# Changing a minibinder against FliS

The target is the flagellar protein FliS from the Bacillus cereus group.

Target sequence: MNANYYGTTGYASFEPKQIVIKFMRKIILNNKNAIKYLENNDIEEYVLRLNNSIHILEELDLMLNRDTENPTVDRVSLHYQWMIEVFESIVDKTDDMEFCLEQIKMTEPVINDLLEGFSEMRD

Starting binder: MKITDEQKERFRAAVAAGSKAEVEAVIEEVAVANGEDPIDVLLALLTHLRKTDPELMRAGTQQFNN

Co-folded model of the target and the binder:
Amino acid sequence: MNANYYGTTGYASFEPKQIVIKFMRKIILNNKNAIKYLENNDIEEYVLRLNNSIHILEELDLMLNRDTENPTVDRVSLHYQWMIEVFESIVDKTDDMEFCLEQIKMTEPVINDLLEGFSEMRD
Amino acid sequence: MKITDEQKERFRAAVAAGSKAEVEAVIEEVAVANGEDPIDVLLALLTHLRKTDPELMRAGTQQFNN
């Protein structure tokens, strides 16, 4: 992966690899906490964790460098958008706990693949 | 979370100057004062900067691309 995916935004100017890795790790932590809160019927905290992840993904998507045509940037953006859609769909479906847990767990391989890809990125 | 106008301006000025150290200092100050995760502070400051100075958000990366 090429570090220039984020190289032309103000966010990228803060060591973009490290910032993206920290945001991805926060989403992973949010998933763990959201699962716990949902299982304990703490719906308010469940919603707060998912909305935090949505906000992170929206910012990550806005930060992507689209000044050049790069299909990898487009593919990464599609992953961010897909995860936003997943989290948005389950924020208000807490009456179906099994579905919400399944959807959260489906995002984990995608987040891990992105995290691995960015960890290989040139600074 | 409460971020003062002075802190928001310090963040903007640090980004404009390309100062990683000052960016980190502002984030840490806000995080300690509010008992918040620094990542959530960064997210809030970036969201505000994007709304108030979107061209700086874009231009700031050129100072760190060297």
């Amino acid at each position: 992966m090429n570090a220039n995916y984020y190289g032309t935004t103000g966010y990228a100017s803060f060591e973009p690899k490290q910032i993206v890795i920290k945001f991805m790790r926060k989403i992973i932590l949010n998933n763990k906490n959201a699962i716990k809160y949902l299982e304990n019927n703490d719906i308010e905290e469940y919603v707060l964790r998912l909305n935090n992840s949505i906000h992170i993904l929206e910012e990550l998507d806005l930060m992507l460098n689209r000044d050049t045509e790069n299909p990898t940037v487009d593919r990464v953006s599609l992953h961010y958008q897909w995860m936003i859609e997943v989290f948005e769909s389950i924020v208000d479906k807490t009456d179906d706990m099994e579905f919400c847990l399944e959807q959260i767990k489906m995002t984990e391989p995608v987040i891990n693949d992105l995290l691995e890809g960015f960890s290989e990125m040139r600074d | 979370m409460k971020i003062t106008d002075e802190q928001k301006e310090r963040f903007r000025a640090a980004v404009a100057a390309g100062s990683k150290a000052e960016v980190e200092a502002v984030i840490e100050e806000v995080a300690v004062a509010n008992g918040e995760d620094p990542i959530d502070v960064l997210l809030a400051l970036l969201t505000h900067l994007r709304k108030t100075d979107p061209e700086l958000m874009r231009a700031g990366t050129q100072q760190f691309n060297n």

All structures and outcomes here are computed predictions, untested by experiment.

## F11L+M57Y

Problem: How does F11L+M57Y affect binding?

Solution: Positively, the prediction says, and this mutant becomes the parent. In helix 4, Met57 only grazes the target, whereas Tyr57 hydrogen-bonds to target Glu59. In helix 1, Leu11 gives up a faint contact with target Phe14. The binder also shifts, bringing its Leu46 against target Phe14 and Phe23, so neither change takes sole credit.

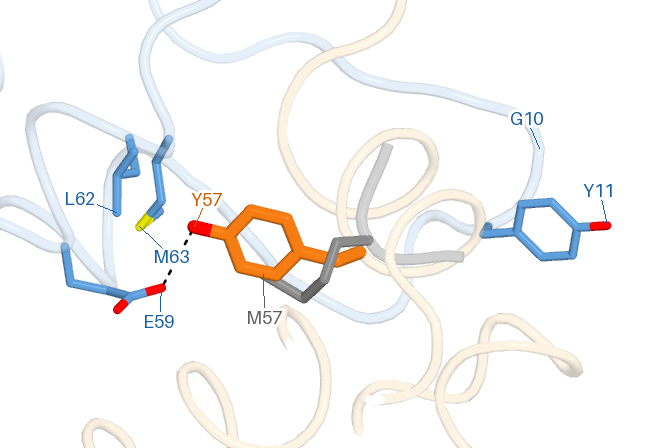
M57Y near target Glu59, Leu62 and Met63, with the old side chain gray, the new one orange and target residues blue. Here and below, any dashes link polar atoms that lie close in one sampled model; the text goes by what most predictions agree on, which may be fewer bonds.

## L43M+F64W

Problem: Is L43M+F64W better than, worse than or the same as the parent?

Solution: Far worse, as modelled. In helix 3, Met43 keeps Leu43's packing on target Phe23, His55 and Ile56 but loses Glu59. In the tail, Phe64 touches target Gly7, while Trp64 lies against Phe14, Pro16, Ile19 and Met63. The binder moves, perhaps to accommodate the larger ring.

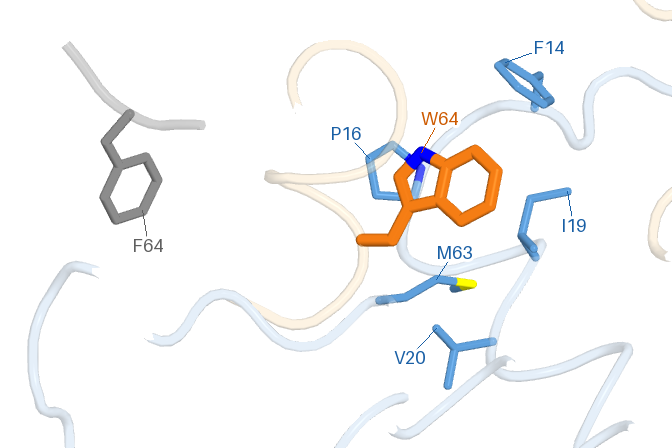
F64W near target Phe14, Pro16 and Ile19, with the old binder overlaid on the new pose.

## K20Y+F64M

Problem: Suppose K20Y+F64M is present. Does the binder become poorer?

Solution: No, it is predicted to be about as good, and the parent stays. In helix 2, Tyr20 trades Lys20's salt bridge with target Glu15 for packing on Phe14 and Glu15, which may compensate. Met64 has no lasting contact, but Phe64 has little to lose in this parent.

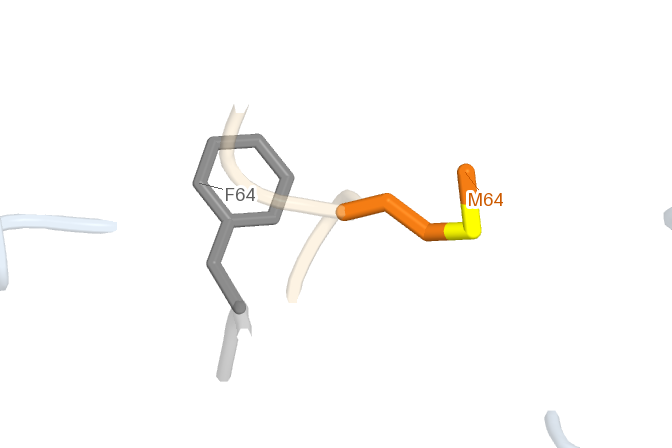
F64M, with the old binder overlaid on the new pose and no target residue near enough to draw.

## I3F+D40V+Q62D

Problem: Does I3F+D40V+Q62D raise, lower or preserve binding?

Solution: It lowers predicted binding sharply, leaving no reliable placement on the target. In the parent, Asp40 in helix 3 forms a salt bridge with target Lys26 and a hydrogen bond with Asn52, which valine cannot do. Loop residues Ile3 and Gln62 make little or no contact. Asp40 is a plausible cause, but is not isolated here.

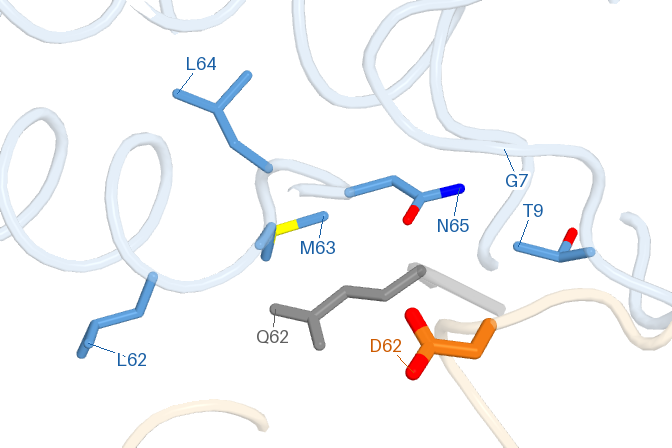
Q62D near target Leu62, Met63, Leu64 and Asn65.

## V15S+L43Y

Problem: What is the expected outcome of V15S+L43Y?

Solution: Binding is likely impaired. In helix 1, Ser15 loses Val15's packing on target Phe14 and its backbone hydrogen bond to Ser13. Tyr43 keeps leucine's partners, but the binder shifts. Lost nonpolar cover or added bulk could be responsible.

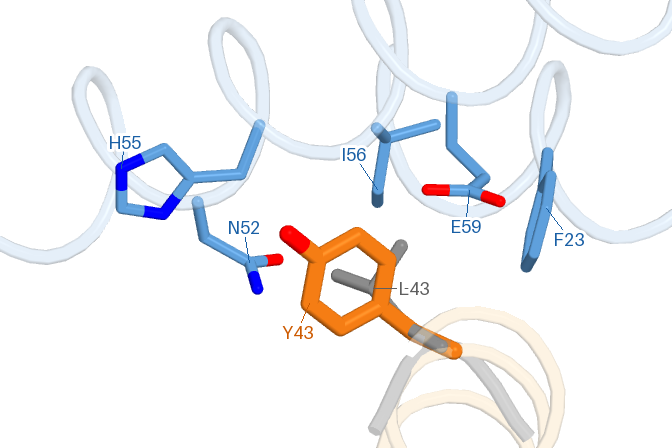
L43Y among target Phe23, His55, Ile56 and Glu59.

## E24D+T47K+R58K

Problem: What does E24D+T47K+R58K do to the interaction?

Solution: It tightens the modelled interaction, giving a new parent. Asp24 in helix 2 just begins to reach the target, Lys47 in helix 3 loses threonine's hydrogen bond to target Glu59, and Lys58 in helix 4 keeps arginine's salt bridge with target Asp67. These contacts hardly explain the gain. The tail may contribute, since binder Gln63 now meets target Val20 and Met63, and binder Phe64 meets target Leu64.

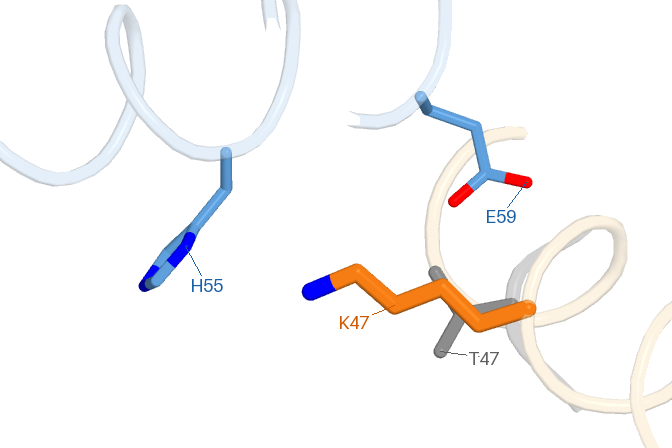
T47K beside target His55 and Glu59.

## D40E

Problem: How would you describe the impact of D40E?

Solution: Negative, most likely. Glu40 keeps aspartate's bonds to target Lys26 and Asn52 and adds a salt bridge with Arg49. The contacts do not explain the decline, though the longer side chain may be harder to hold in place.

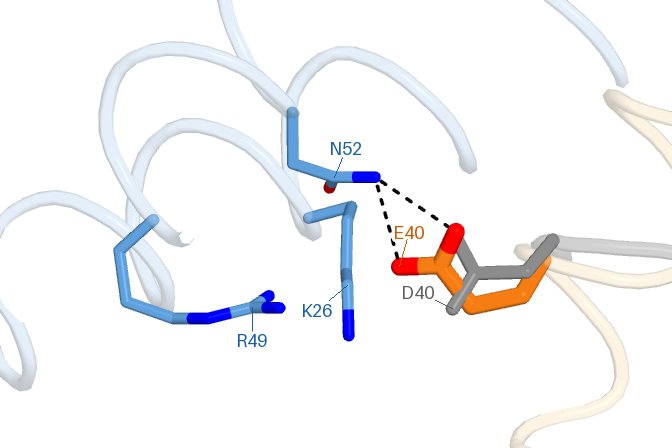
D40E with target Lys26, Arg49 and Asn52.

## D37W+G60L+Q63Y

Problem: Is D37W+G60L+Q63Y better, worse or the same?

Solution: Far worse, by prediction. Trp37, in the loop before helix 3, loses aspartate's salt bridge with target Lys26. Leu60 in helix 4 loses glycine's light contact, and Tyr63 gives up glutamine's backbone hydrogen bonds to target Met63 and Asn65. The binder shifts, suggesting that the combined bulk fits poorly.

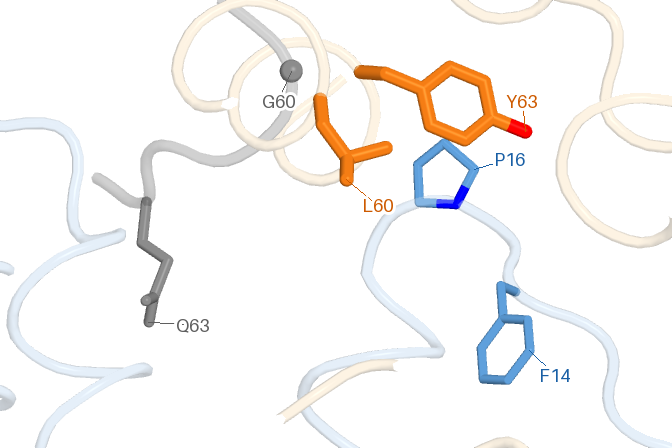
Q63Y and G60L near target Phe14 and Pro16, with the old binder overlaid on the new pose.

## N66E

Problem: With N66E, does the binder become poorer?

Solution: No, it is expected to do about as well, and the parent stays. The binder's last residue skims target Thr68 as asparagine, and Thr68 and Asn70 as glutamate. The new charge finds no partner.

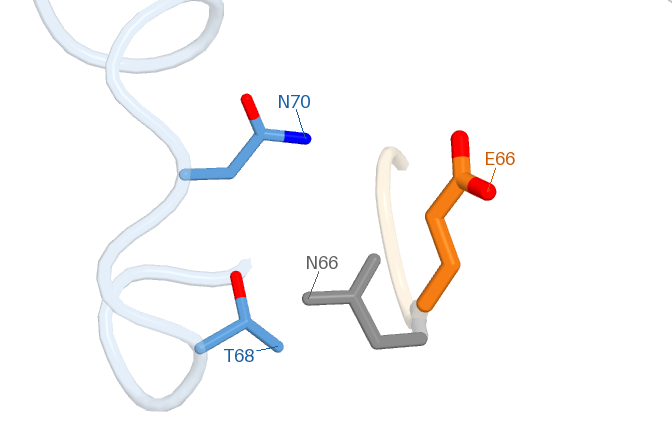
N66E near target Thr68 and Asn70.

## Y57F+Q62D+Q63L

Problem: Does Y57F+Q62D+Q63L raise, lower or preserve binding?

Solution: It lowers computed binding. Phe57 lacks the hydroxyl that bonds to target Glu59 and rests on Leu62 and Met63 instead. Asp62 adds a hydrogen bond to target Asn65. Leu63 packs against target Pro16, Val20 and Phe118 but loses the backbone pairing with Met63 and Asn65, which may be the costlier loss.

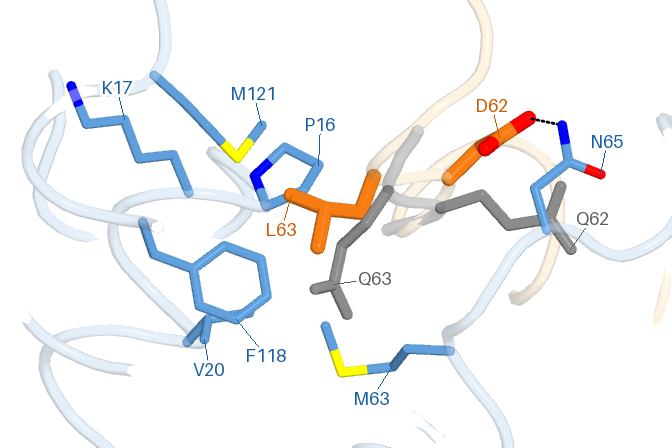
Q63L and Q62D near target Pro16, Val20, Asn65 and Phe118.

## I39R+T61I

Problem: What outcome is expected for I39R+T61I?

Solution: Binding is likely much impaired. In helix 3, Arg39 loses Ile39's packing on target Phe23 and puts a positive charge beside Lys22 and Lys26, where it may be repelled. In helix 4, Ile61 keeps threonine's contacts with target Phe14 and Met63. The binder shifts and loses tail contacts.

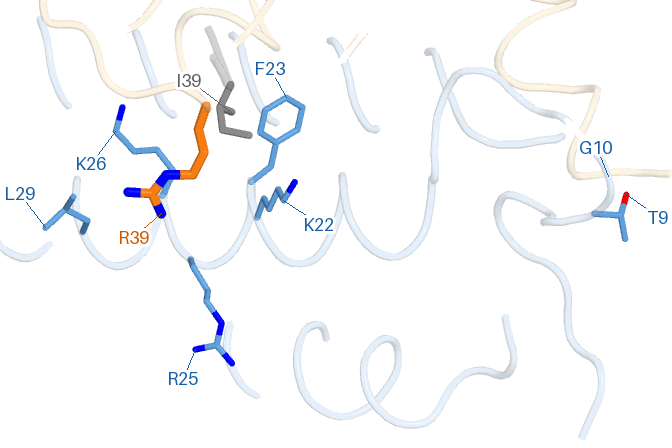
I39R near target Lys22, Phe23 and Lys26.

## D40V

Problem: What does D40V alone do to the interaction?

Solution: It loosens the predicted interaction. Val40 only brushes target Lys26 and Asn52, losing the salt bridge and hydrogen bond. Since glutamate also does worse, this site appears to want both aspartate's charge and its short reach.

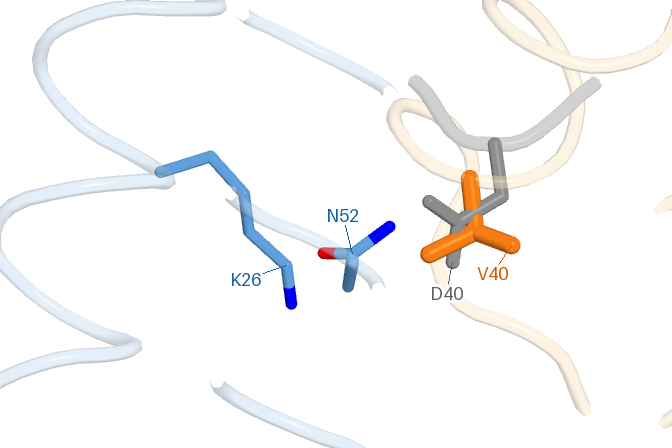
D40V beside target Lys26 and Asn52.

## Y57W

Problem: What impact does Y57W have on binding?

Solution: Negligible, most likely, so Tyr57 stays. Trp57 exchanges the hydrogen bond to target Glu59 for packing on Leu62 and Met63. That bond therefore seems replaceable.

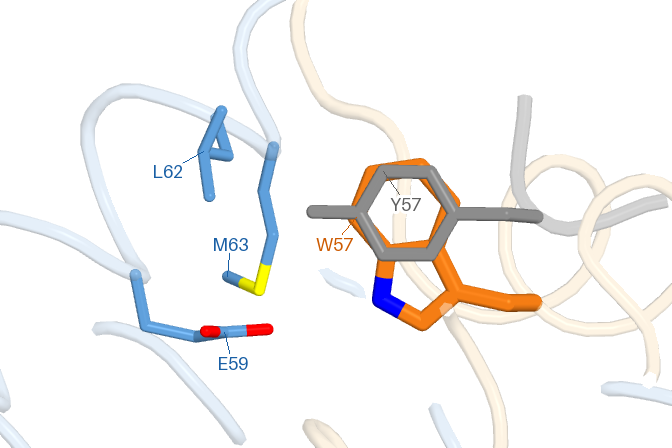
Y57W near target Glu59, Leu62 and Met63.

## N66S

Problem: Is N66S better than, worse than or the same as the parent?

Solution: About the same, as computed, and it is not kept. Ser66 drops asparagine's faint contact with target Thr68. As with glutamate, this terminal position seems to matter little.

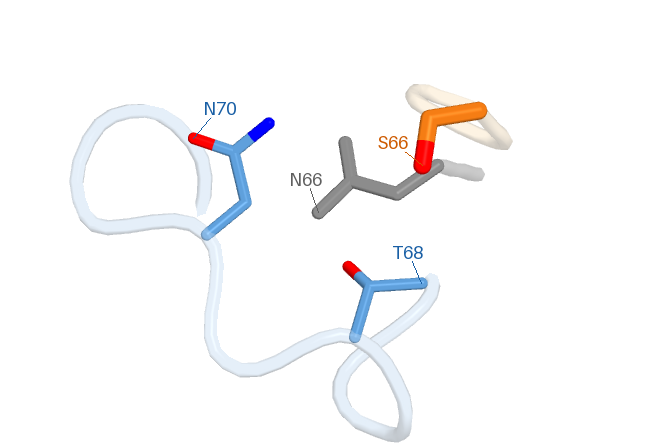
N66S near target Thr68 and Asn70.

## Q63V

Problem: Suppose Q63V is present. Does the binder become poorer?

Solution: No, it is predicted to be better, and becomes the parent. Val63 keeps the backbone hydrogen bonds to target Met63 and Asn65 and packs on Pro16 and Leu64 in place of Val20 and Met63. Binder Phe64 gains a backbone hydrogen bond to target Asn65. Valine favors an extended backbone, which may steady a pairing that the Leu63 and Tyr63 mutants lose.

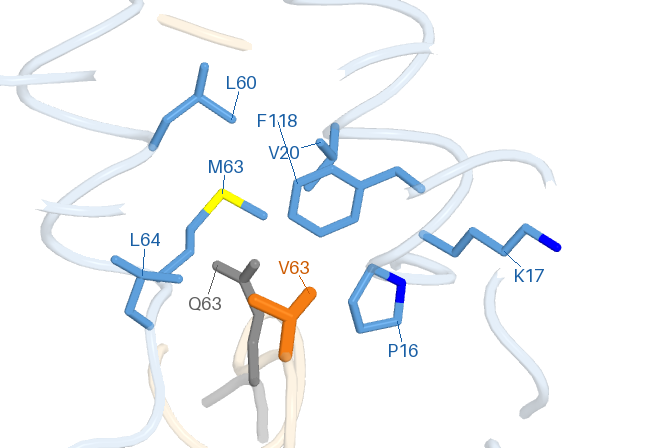
Q63V near target Pro16, Met63 and Leu64.

## S19G+R50K+F64N

Problem: Does S19G+R50K+F64N raise, lower or preserve binding?

Solution: It greatly lowers modelled binding. In this parent, Phe64 nestles among target Leu64, Thr72, Val73, Val76, Phe118 and Met121. Polar Asn64 abandons that largely hydrophobic pocket and only hydrogen-bonds to target Asn65. Lys50 in helix 3 loses arginine's salt bridge with target Glu59, while Gly19, in a loop, loses only a faint contact with target Ser13. The pocket and salt bridge may both matter.

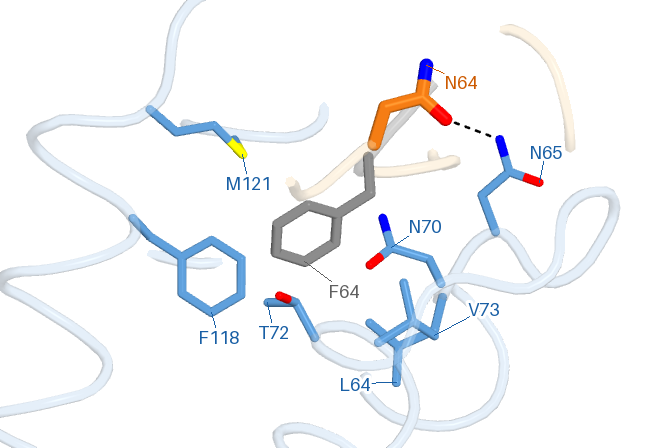
F64N near target Leu64, Val73, Phe118 and Met121.

## Q62R+N65I

Problem: What is the expected outcome of Q62R+N65I?

Solution: Binding is likely impaired. Arg62 adds a salt bridge with target Asp67. Binder Asn65 hardly engages, whereas Ile65 packs on target Thr72, Val73, Val76 and Phe118. However, Phe64 loses target Leu64, Thr72 and its backbone bond to Asn65, suggesting that the two neighbors compete for one pocket.

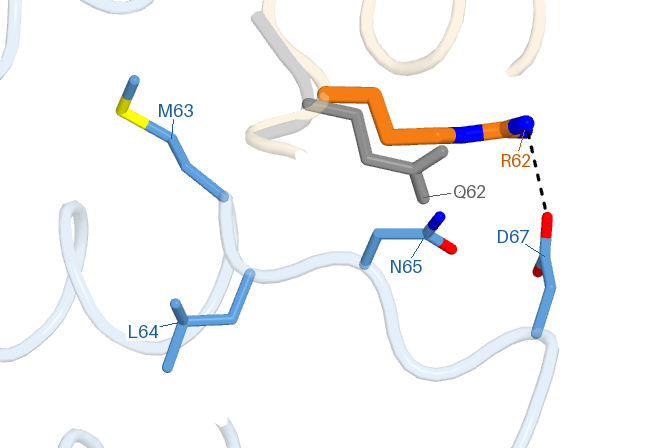
Q62R near target Asn65 and Asp67.

## What FliS wants from a binder

The best design carries F11L+E24D+T47K+M57Y+R58K+Q63V. It is predicted to bind far better than the start, with a confidently modelled interface.

Final binder: MKITDEQKERLRAAVAAGSKAEVDAVIEEVAVANGEDPIDVLLALLKHLRKTDPELYKAGTQVFNN

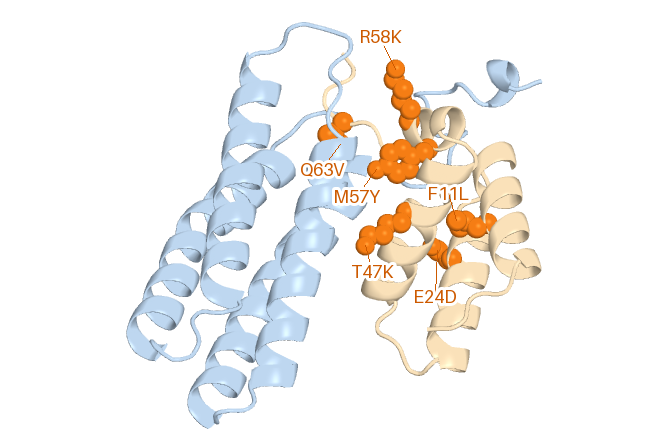
The final complex, with the target pale blue, the binder pale orange and side chains that differ from the start as orange spheres.

The predictions favor a nonpolar center, with binder Ile39, Leu42, Leu43 and Leu46 covering target Phe23, and Leu11, Val15, Val23 and Leu49 helping to surround target Phe14. Around it, they favor short acids at binder positions 37 and 40 for target Lys26, Arg50 for target Glu59, and a positive residue at 58 for target Asp67. Tyrosine or tryptophan serves at 57. In the tail, Val63 pairs with the target backbone and Phe64 fills the pocket by target Phe118, while position 66 is tolerant.

The predictions disfavor lengthening or neutralizing Asp40. Less certainly, because these changes come in combination, they argue against a positive charge at 39, replacing Leu43, bulk at 60 and 63, a polar residue at 64 and a hydrophobic rival at 65.